# A nanobody against a CENP-V/GFA domain protein

A phenylalanine in a loop near the target's C-terminus, followed by a pair of prolines, is the landmark of this binding site. The target is a CENP-V/GFA domain-containing protein from a Gammaproteobacteria bacterium, and the binder is a 115-residue nanobody. All structures and changes in binding described here are computed, with none measured.

Target sequence: MADQVQGRCLCGAVTFETDAVPTAQILCYCSDCQSVSGGPAYAAYLVPLANVALLSGEVSAFTVTAESGRQNTRKFCTQCGSRVWAEIPELSMASVSGFALPRGHFRPEGLHRAGNAPDWCVLDERLPAFPPEA

Starting nanobody: QVQLVESGGGLVQAGGSLRLSCAASGFTNGFNFMYWYRQAPGKEREWVAAIIAIDDDTEYADSVKGRFTISRDNAKNTVYLQMNSLKPEDTAVYYCYVYYNGHYWGQGTQVTVSA

Numbering runs sequentially along each chain, without an antibody scheme. The landmark is target Phe130, which the nanobody initially surrounds with Phe33 from CDR1 and Ala50, Ile52, Asp57 and Glu59 from CDR2. Swaps are always in the nanobody. Each variant is built from and compared with the parent sequence, meaning the best design so far.

## Around target Phe130 and Pro128

The first variant is Ala50Thr/Ile54Tyr. Ala50 lies against target Phe130 and Pro132, and Ile54 against target Leu46 and Met93. Predicted affinity decreases, and the variant has no reliable placement on the target. Both side chains grow, so crowding at either site is plausible.

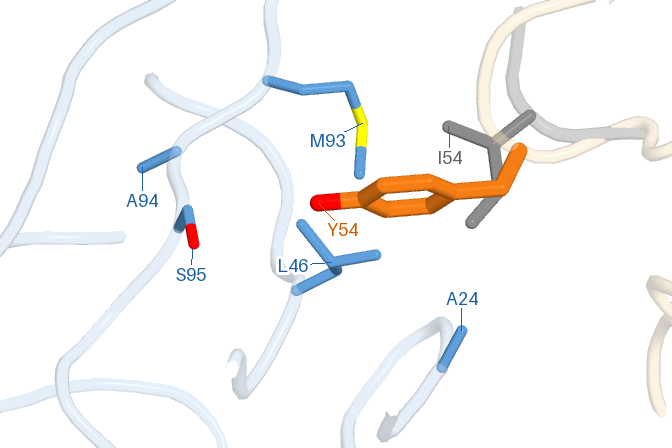
Ile54Tyr overlaid on the parent's pose near target Leu46 and Met93, with the old side chain gray, the new one orange and target residues blue. The close-ups each come from a single predicted structure, whose polar contacts are dashed; only those that persist from model to model count as bonds in the text.

Asp57Asn/Tyr99Ser alters an aspartate that touches target Phe130 and forms a salt bridge with Arg113, along with a CDR3 tyrosine resting on target Glu109 and Pro128. The variant is predicted to bind worse. Its pose is uncertain, but asparagine lacks the charge for a salt bridge and serine has little reach.

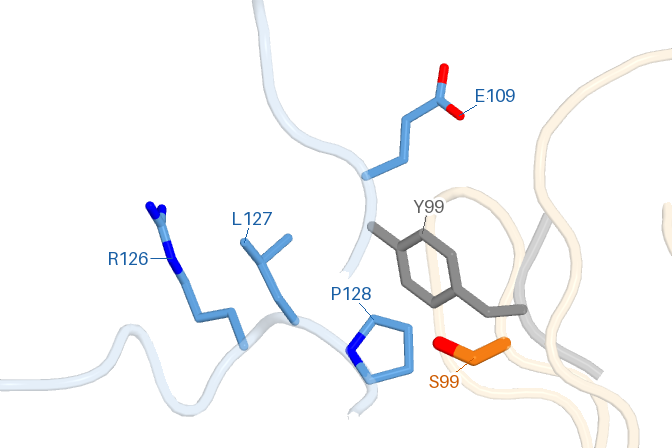
Tyr99Ser beside target Glu109, Leu127 and Pro128.

In Ala50Trp/Glu59Val, the alanine beside target Phe130 changes together with Glu59, which pairs with target Arg113 and touches Phe130 and Pro131. Predicted affinity is lower, and no dependable complex emerges. The large indole or the missing charge could be responsible.

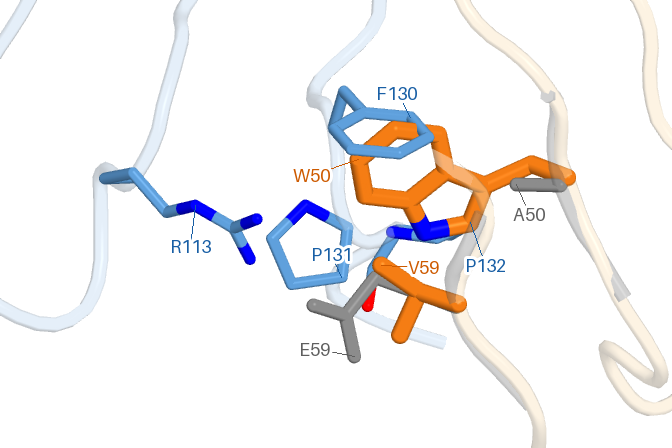
Ala50Trp/Glu59Val overlaid on the parent's pose, with target Arg113, Phe130 and Pro132.

Ile54Val/Tyr99Arg trims the contact with target Leu46 and Met93 and replaces the ring beside target Glu109 and Pro128. It is inferior by the score. The binding mode is unresolved, leaving it open whether valine is too short or arginine fits poorly.

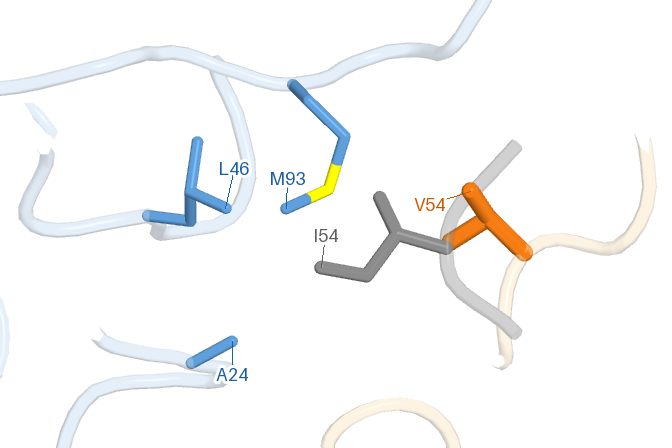
Ile54Val overlaid on the parent's pose, near target Ala24, Leu46 and Met93.

Phe33Tyr/Ala50Trp enlarges two neighbors of target Phe130, of which Phe33 also meets target Ile26 and Gly110. Predicted affinity decreases sharply, with no credible pose. Added bulk around the target's ring is a likely cause, though the swaps cannot be separated here.

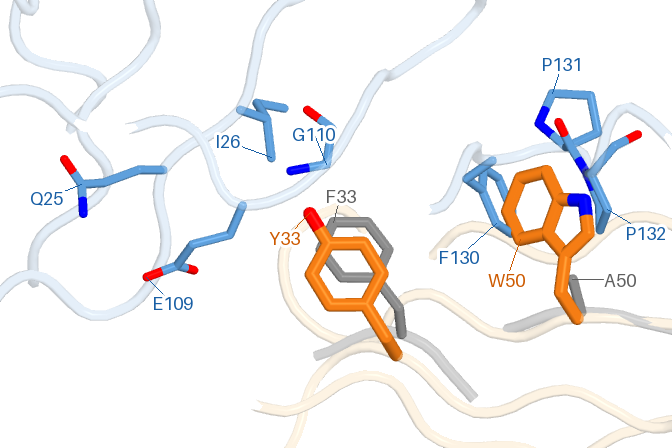
Phe33Tyr/Ala50Trp overlaid on the parent's pose, around target Ile26, Gly110 and Phe130.

Asp57Glu/Tyr99Lys lengthens the acid paired with target Arg113 and replaces the tyrosine on target Glu109 and Pro128. Predicted affinity increases, and this becomes the parent sequence. Glu57 keeps the Arg113 and Phe130 contacts and adds a hydrogen bond to target His112, while Lys99 touches Pro128. Nanobody Phe33 trades target Ile26 for Leu111 and Ala129, framework Trp47 gains target Pro131, and Ala50 loses target Pro132. Glutamate's extra methylene may supply useful reach, but the gain belongs to the pair.

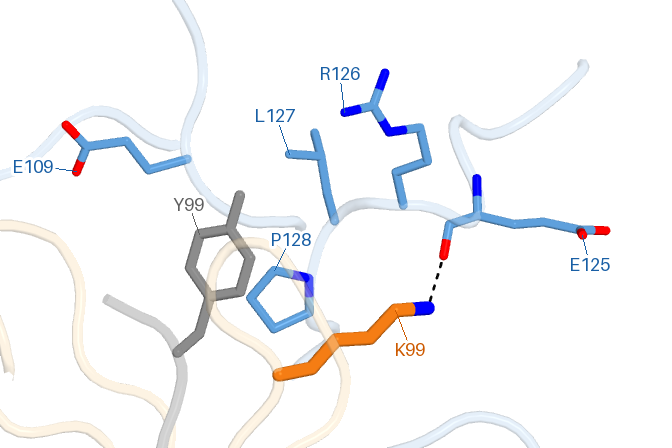
Tyr99Lys beside target Glu109, Glu125 and Pro128.

## Target Arg113 and the Glu109 edge

Phe31Leu/Glu59Met changes a CDR1 ring that touches target Ala24 and Ile26 and whose backbone hydrogen-bonds to Glu109. It also replaces Glu59, a salt-bridge partner of target Arg113. The variant is predicted to bind much worse and cannot be placed with confidence. Methionine is about as long as glutamate but uncharged, which may account for the loss.

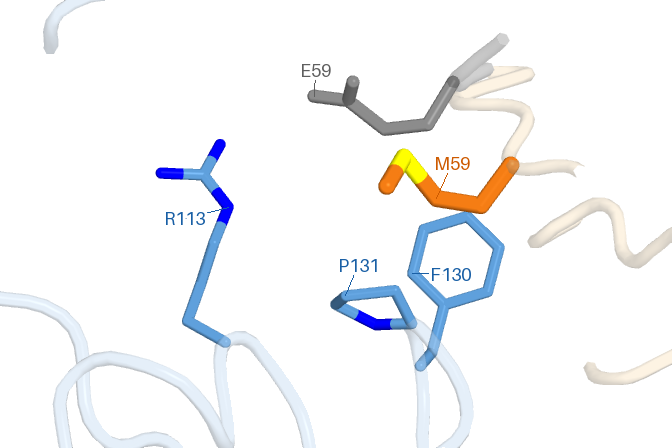
Glu59Met near target Arg113, Phe130 and Pro131.

Glu59Tyr/Lys99Tyr replaces that same acid and restores tyrosine where lysine touches target Pro128. Predicted affinity is lower, and the nanobody takes a different pose. Tyr59 touches target His112 and hydrogen-bonds to Arg113, while Tyr99 meets target Ala24 and Phe130 and hydrogen-bonds to Glu109. These contacts apparently do not make up for the original arrangement and its salt bridge.

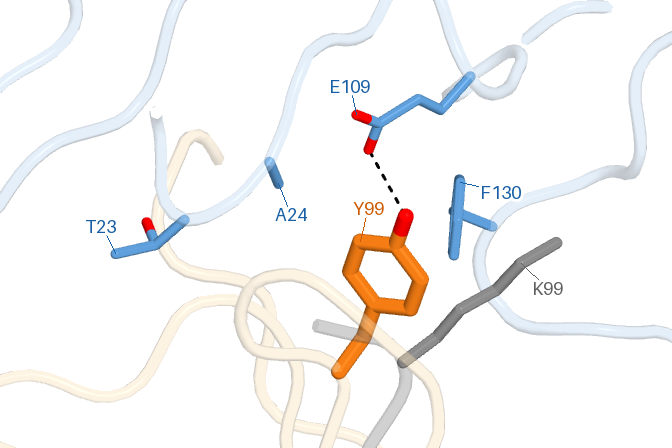
Lys99Tyr near target Ala24, Glu109 and Phe130, with the parent overlaid on the new pose.

Ala50Phe/Thr58Asp involves the alanine against target Phe130 and a threonine that only grazes that ring. A large decrease in predicted affinity follows, with no trustworthy pose. Crowding at position 50 is again plausible, although the added charge could contribute.

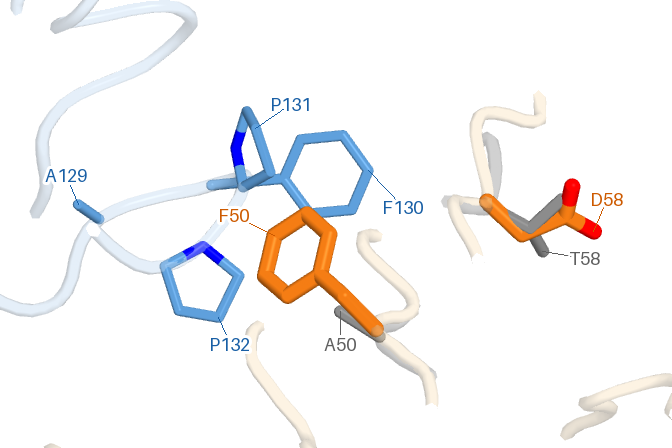
Ala50Phe/Thr58Asp overlaid on the parent's pose, beside target Ala129, Phe130 and Pro132.

Glu57Leu/Lys99Met puts nonpolar side chains in place of the glutamate bonded to target His112 and Arg113 and the lysine on target Pro128. The variant is inferior by the score, and its pose changes. Leu57 lies against target Arg113 and Phe130, and Met99 against target Glu109. Leucine can make neither of glutamate's polar bonds, a probable part of the cost.

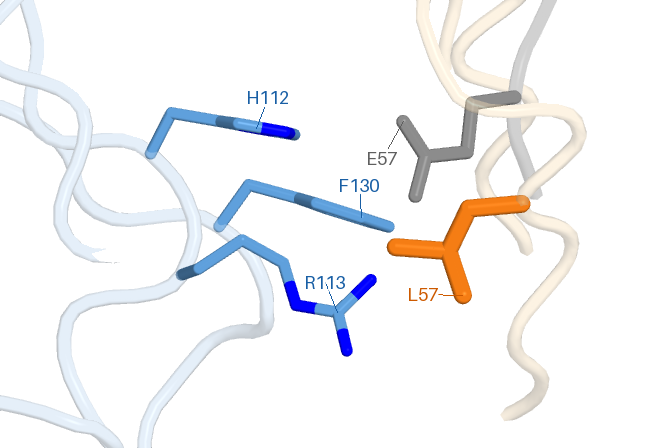
Glu57Leu with target His112, Arg113 and Phe130.

Phe31Lys/Phe33Tyr changes both the ring on target Ala24 and Ile26 and the ring nestled among target Gly110, Leu111 and Pro128 to Phe130. Predicted affinity is about the same, and the parent stays. Lys31 forms a salt bridge with target Glu109 and a hydrogen bond to the Pro22 backbone. Tyr33 hydrogen-bonds to target His112, while nanobody Glu57 loses its own bond to that histidine, so gains and losses may cancel. Tyrosine is tolerated here, which points toward Trp50 as the main problem in Phe33Tyr/Ala50Trp.

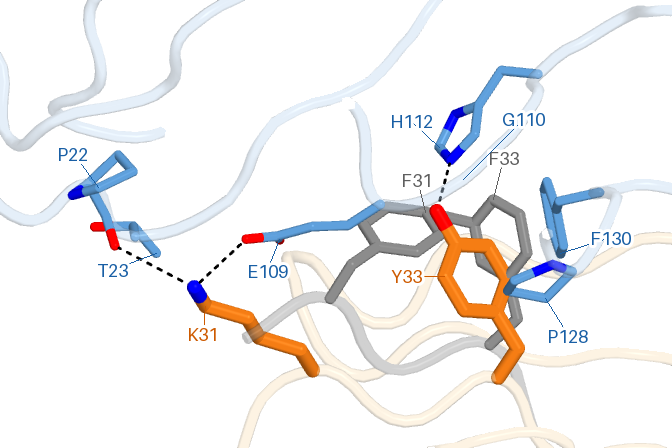
Phe31Lys/Phe33Tyr with target Pro22, Glu109, His112 and Phe130.

Asn32Leu changes a CDR1 residue that initially touched target Thr23 and Ala24 but has no persistent contact in the current parent. Predicted affinity is higher, and the swap is carried forward. Leu32 rests against target Ile26 and Glu109. It probably buries nonpolar surface on the isoleucine and the glutamate's carbon stem, and as the only swap it can take the credit.

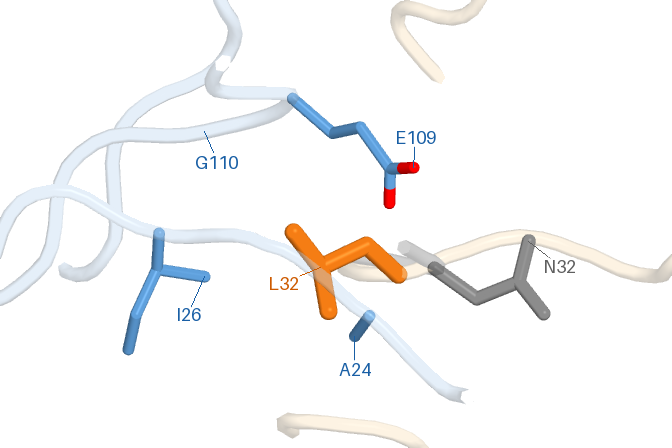
Asn32Leu near target Ala24, Ile26 and Glu109.

## The Phe130 loop and its surroundings

Phe33Ser/Ile51Asn replaces the ring spanning target Gly110, Leu111 and Pro128 to Phe130, plus an isoleucine that just brushes Phe130. Predicted affinity is far lower, and the complex is poorly defined. Serine would leave a gap, while asparagine may disturb the nanobody's own packing.

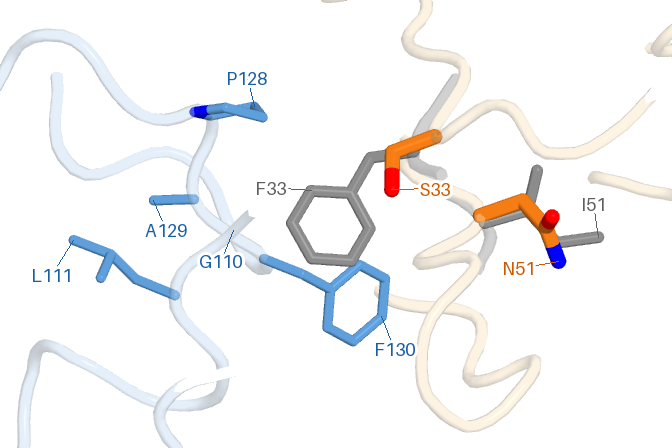
Phe33Ser/Ile51Asn overlaid on the parent's pose, with target Gly110, Pro128 and Phe130.

Ala50Met changes only the small side chain facing target Phe130. It is predicted to bind far worse, with no convincing pose. This isolates position 50 and suggests, in line with the threonine, tryptophan and phenylalanine variants, that there is little room beyond a methyl group.

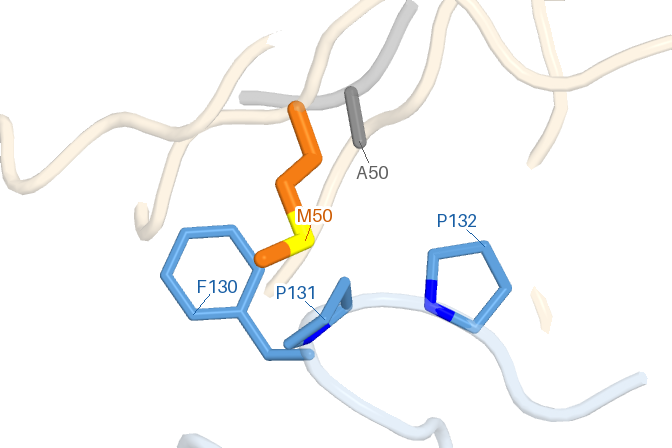
Ala50Met beside target Phe130, Pro131 and Pro132.

Phe33Ile/Glu59Gln replaces the ring between target Gly110 and Phe130 and the acid paired with target Arg113. Predicted affinity decreases greatly, and the docking is unreliable. Isoleucine lacks a flat aromatic face and glutamine lacks the charge, so either could matter.

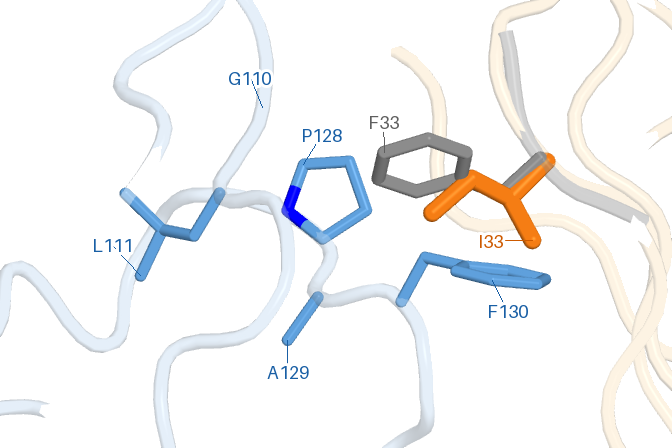
Phe33Ile overlaid on the parent's pose, among target Gly110, Leu111, Pro128 and Phe130.

Met34Leu/Glu57Ser combines a position with no lasting target contact and the glutamate bonded to target His112 and Arg113. Predicted affinity is lower. Leu34 stays away from the target, and Ser57 retains only target Phe130. Nanobody Leu32 also loses target Ile26, and Glu59 loses its packing against target Arg113. The missing polar bonds at position 57 are the likeliest explanation.

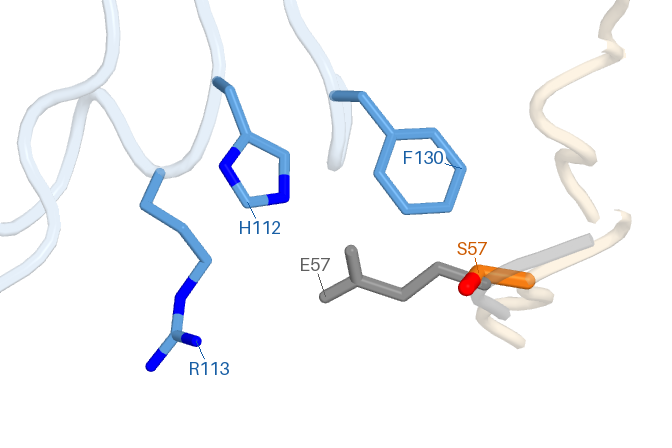
Glu57Ser near target His112, Arg113 and Phe130.

Tyr35Leu/Ile52Phe changes a tyrosine that touches target Pro132 and hydrogen-bonds to the Ala129 backbone, and an isoleucine against target Phe130. The variant is predicted to bind worse. Leu35 keeps Pro132 but cannot form the hydrogen bond, while Phe52 touches target His112 as well as Phe130. Nanobody Ile54 gains target Leu46, but Trp47 loses target Pro131, Lys99 loses target Leu127, and Asp55 loses a salt bridge to target Arg70. The missing hydroxyl or the bulkier ring may unsettle the wider fit.

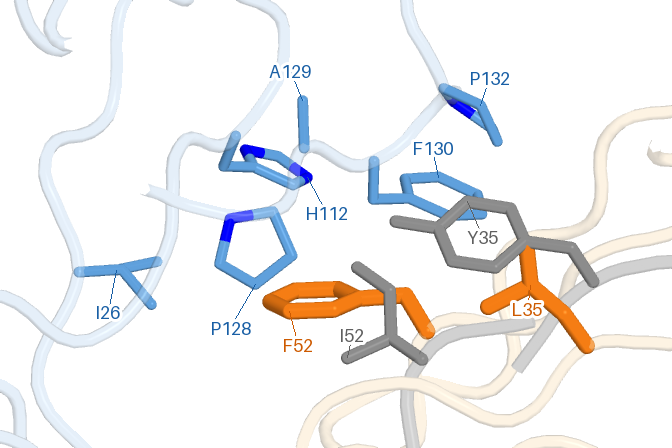
Tyr35Leu/Ile52Phe with target His112, Ala129, Phe130 and Pro132.

Ala53Ile/Tyr100Lys changes a CDR2 and a CDR3 residue, neither in consistent contact with the target. It is superior by the score and becomes the parent sequence. The new side chains make no stable target contact either, but neighboring Ile54 leaves target Ala24 for Thr23, Leu46 and Met93. A shift in loop shape is possible, though the contacts do not establish the cause or which swap matters.

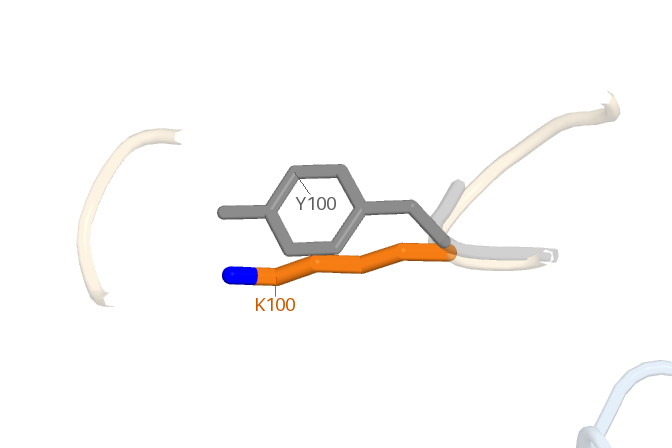
Tyr100Lys, with no target residue close enough to be drawn.

## The whole interface

The best design carries Asn32Leu/Ala53Ile/Asp57Glu/Tyr99Lys/Tyr100Lys. Its predicted affinity is much higher than that of the starting nanobody, and its interface is modelled with confidence.

Final nanobody: QVQLVESGGGLVQAGGSLRLSCAASGFTNGFLFMYWYRQAPGKEREWVAAIIIIDDETEYADSVKGRFTISRDNAKNTVYLQMNSLKPEDTAVYYCYVKKNGHYWGQGTQVTVSA

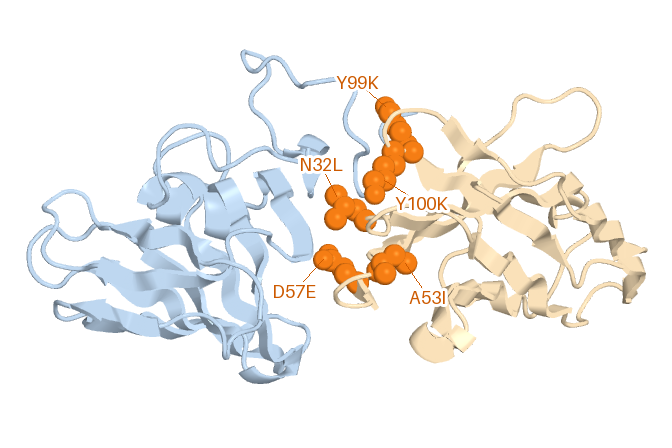
The whole final complex, with the target pale blue, the nanobody pale orange and side chains that differ from the start shown as orange spheres.

The predictions favor a close nonpolar fit around target Phe130, with an aromatic residue at nanobody position 33, alanine at 50 and isoleucine at 52. Nanobody Tyr35 supplies a hydroxyl to the target's Ala129 backbone, and Trp47 covers target Pro131 and Pro132. Glutamates at nanobody positions 57 and 59 pair with target Arg113, and Glu57 also reaches target His112.

At the edges, the favored design places Leu32 against target Ile26, Ile54 against target Leu46 and Met93, and Lys99 along target Glu125 to Pro128, hydrogen-bonded to the Glu125 backbone. Positive charge at position 99 is no guarantee, since the arginine variant is predicted to bind worse. Nanobody Ile53 and Lys100 seem to help indirectly and are supported only as a pair.

The clearest thing to avoid is extra bulk at nanobody position 50. The predictions also disfavor neutralizing 57 or 59, removing the ring at 33 and giving up Tyr35, although that evidence comes from combined swaps.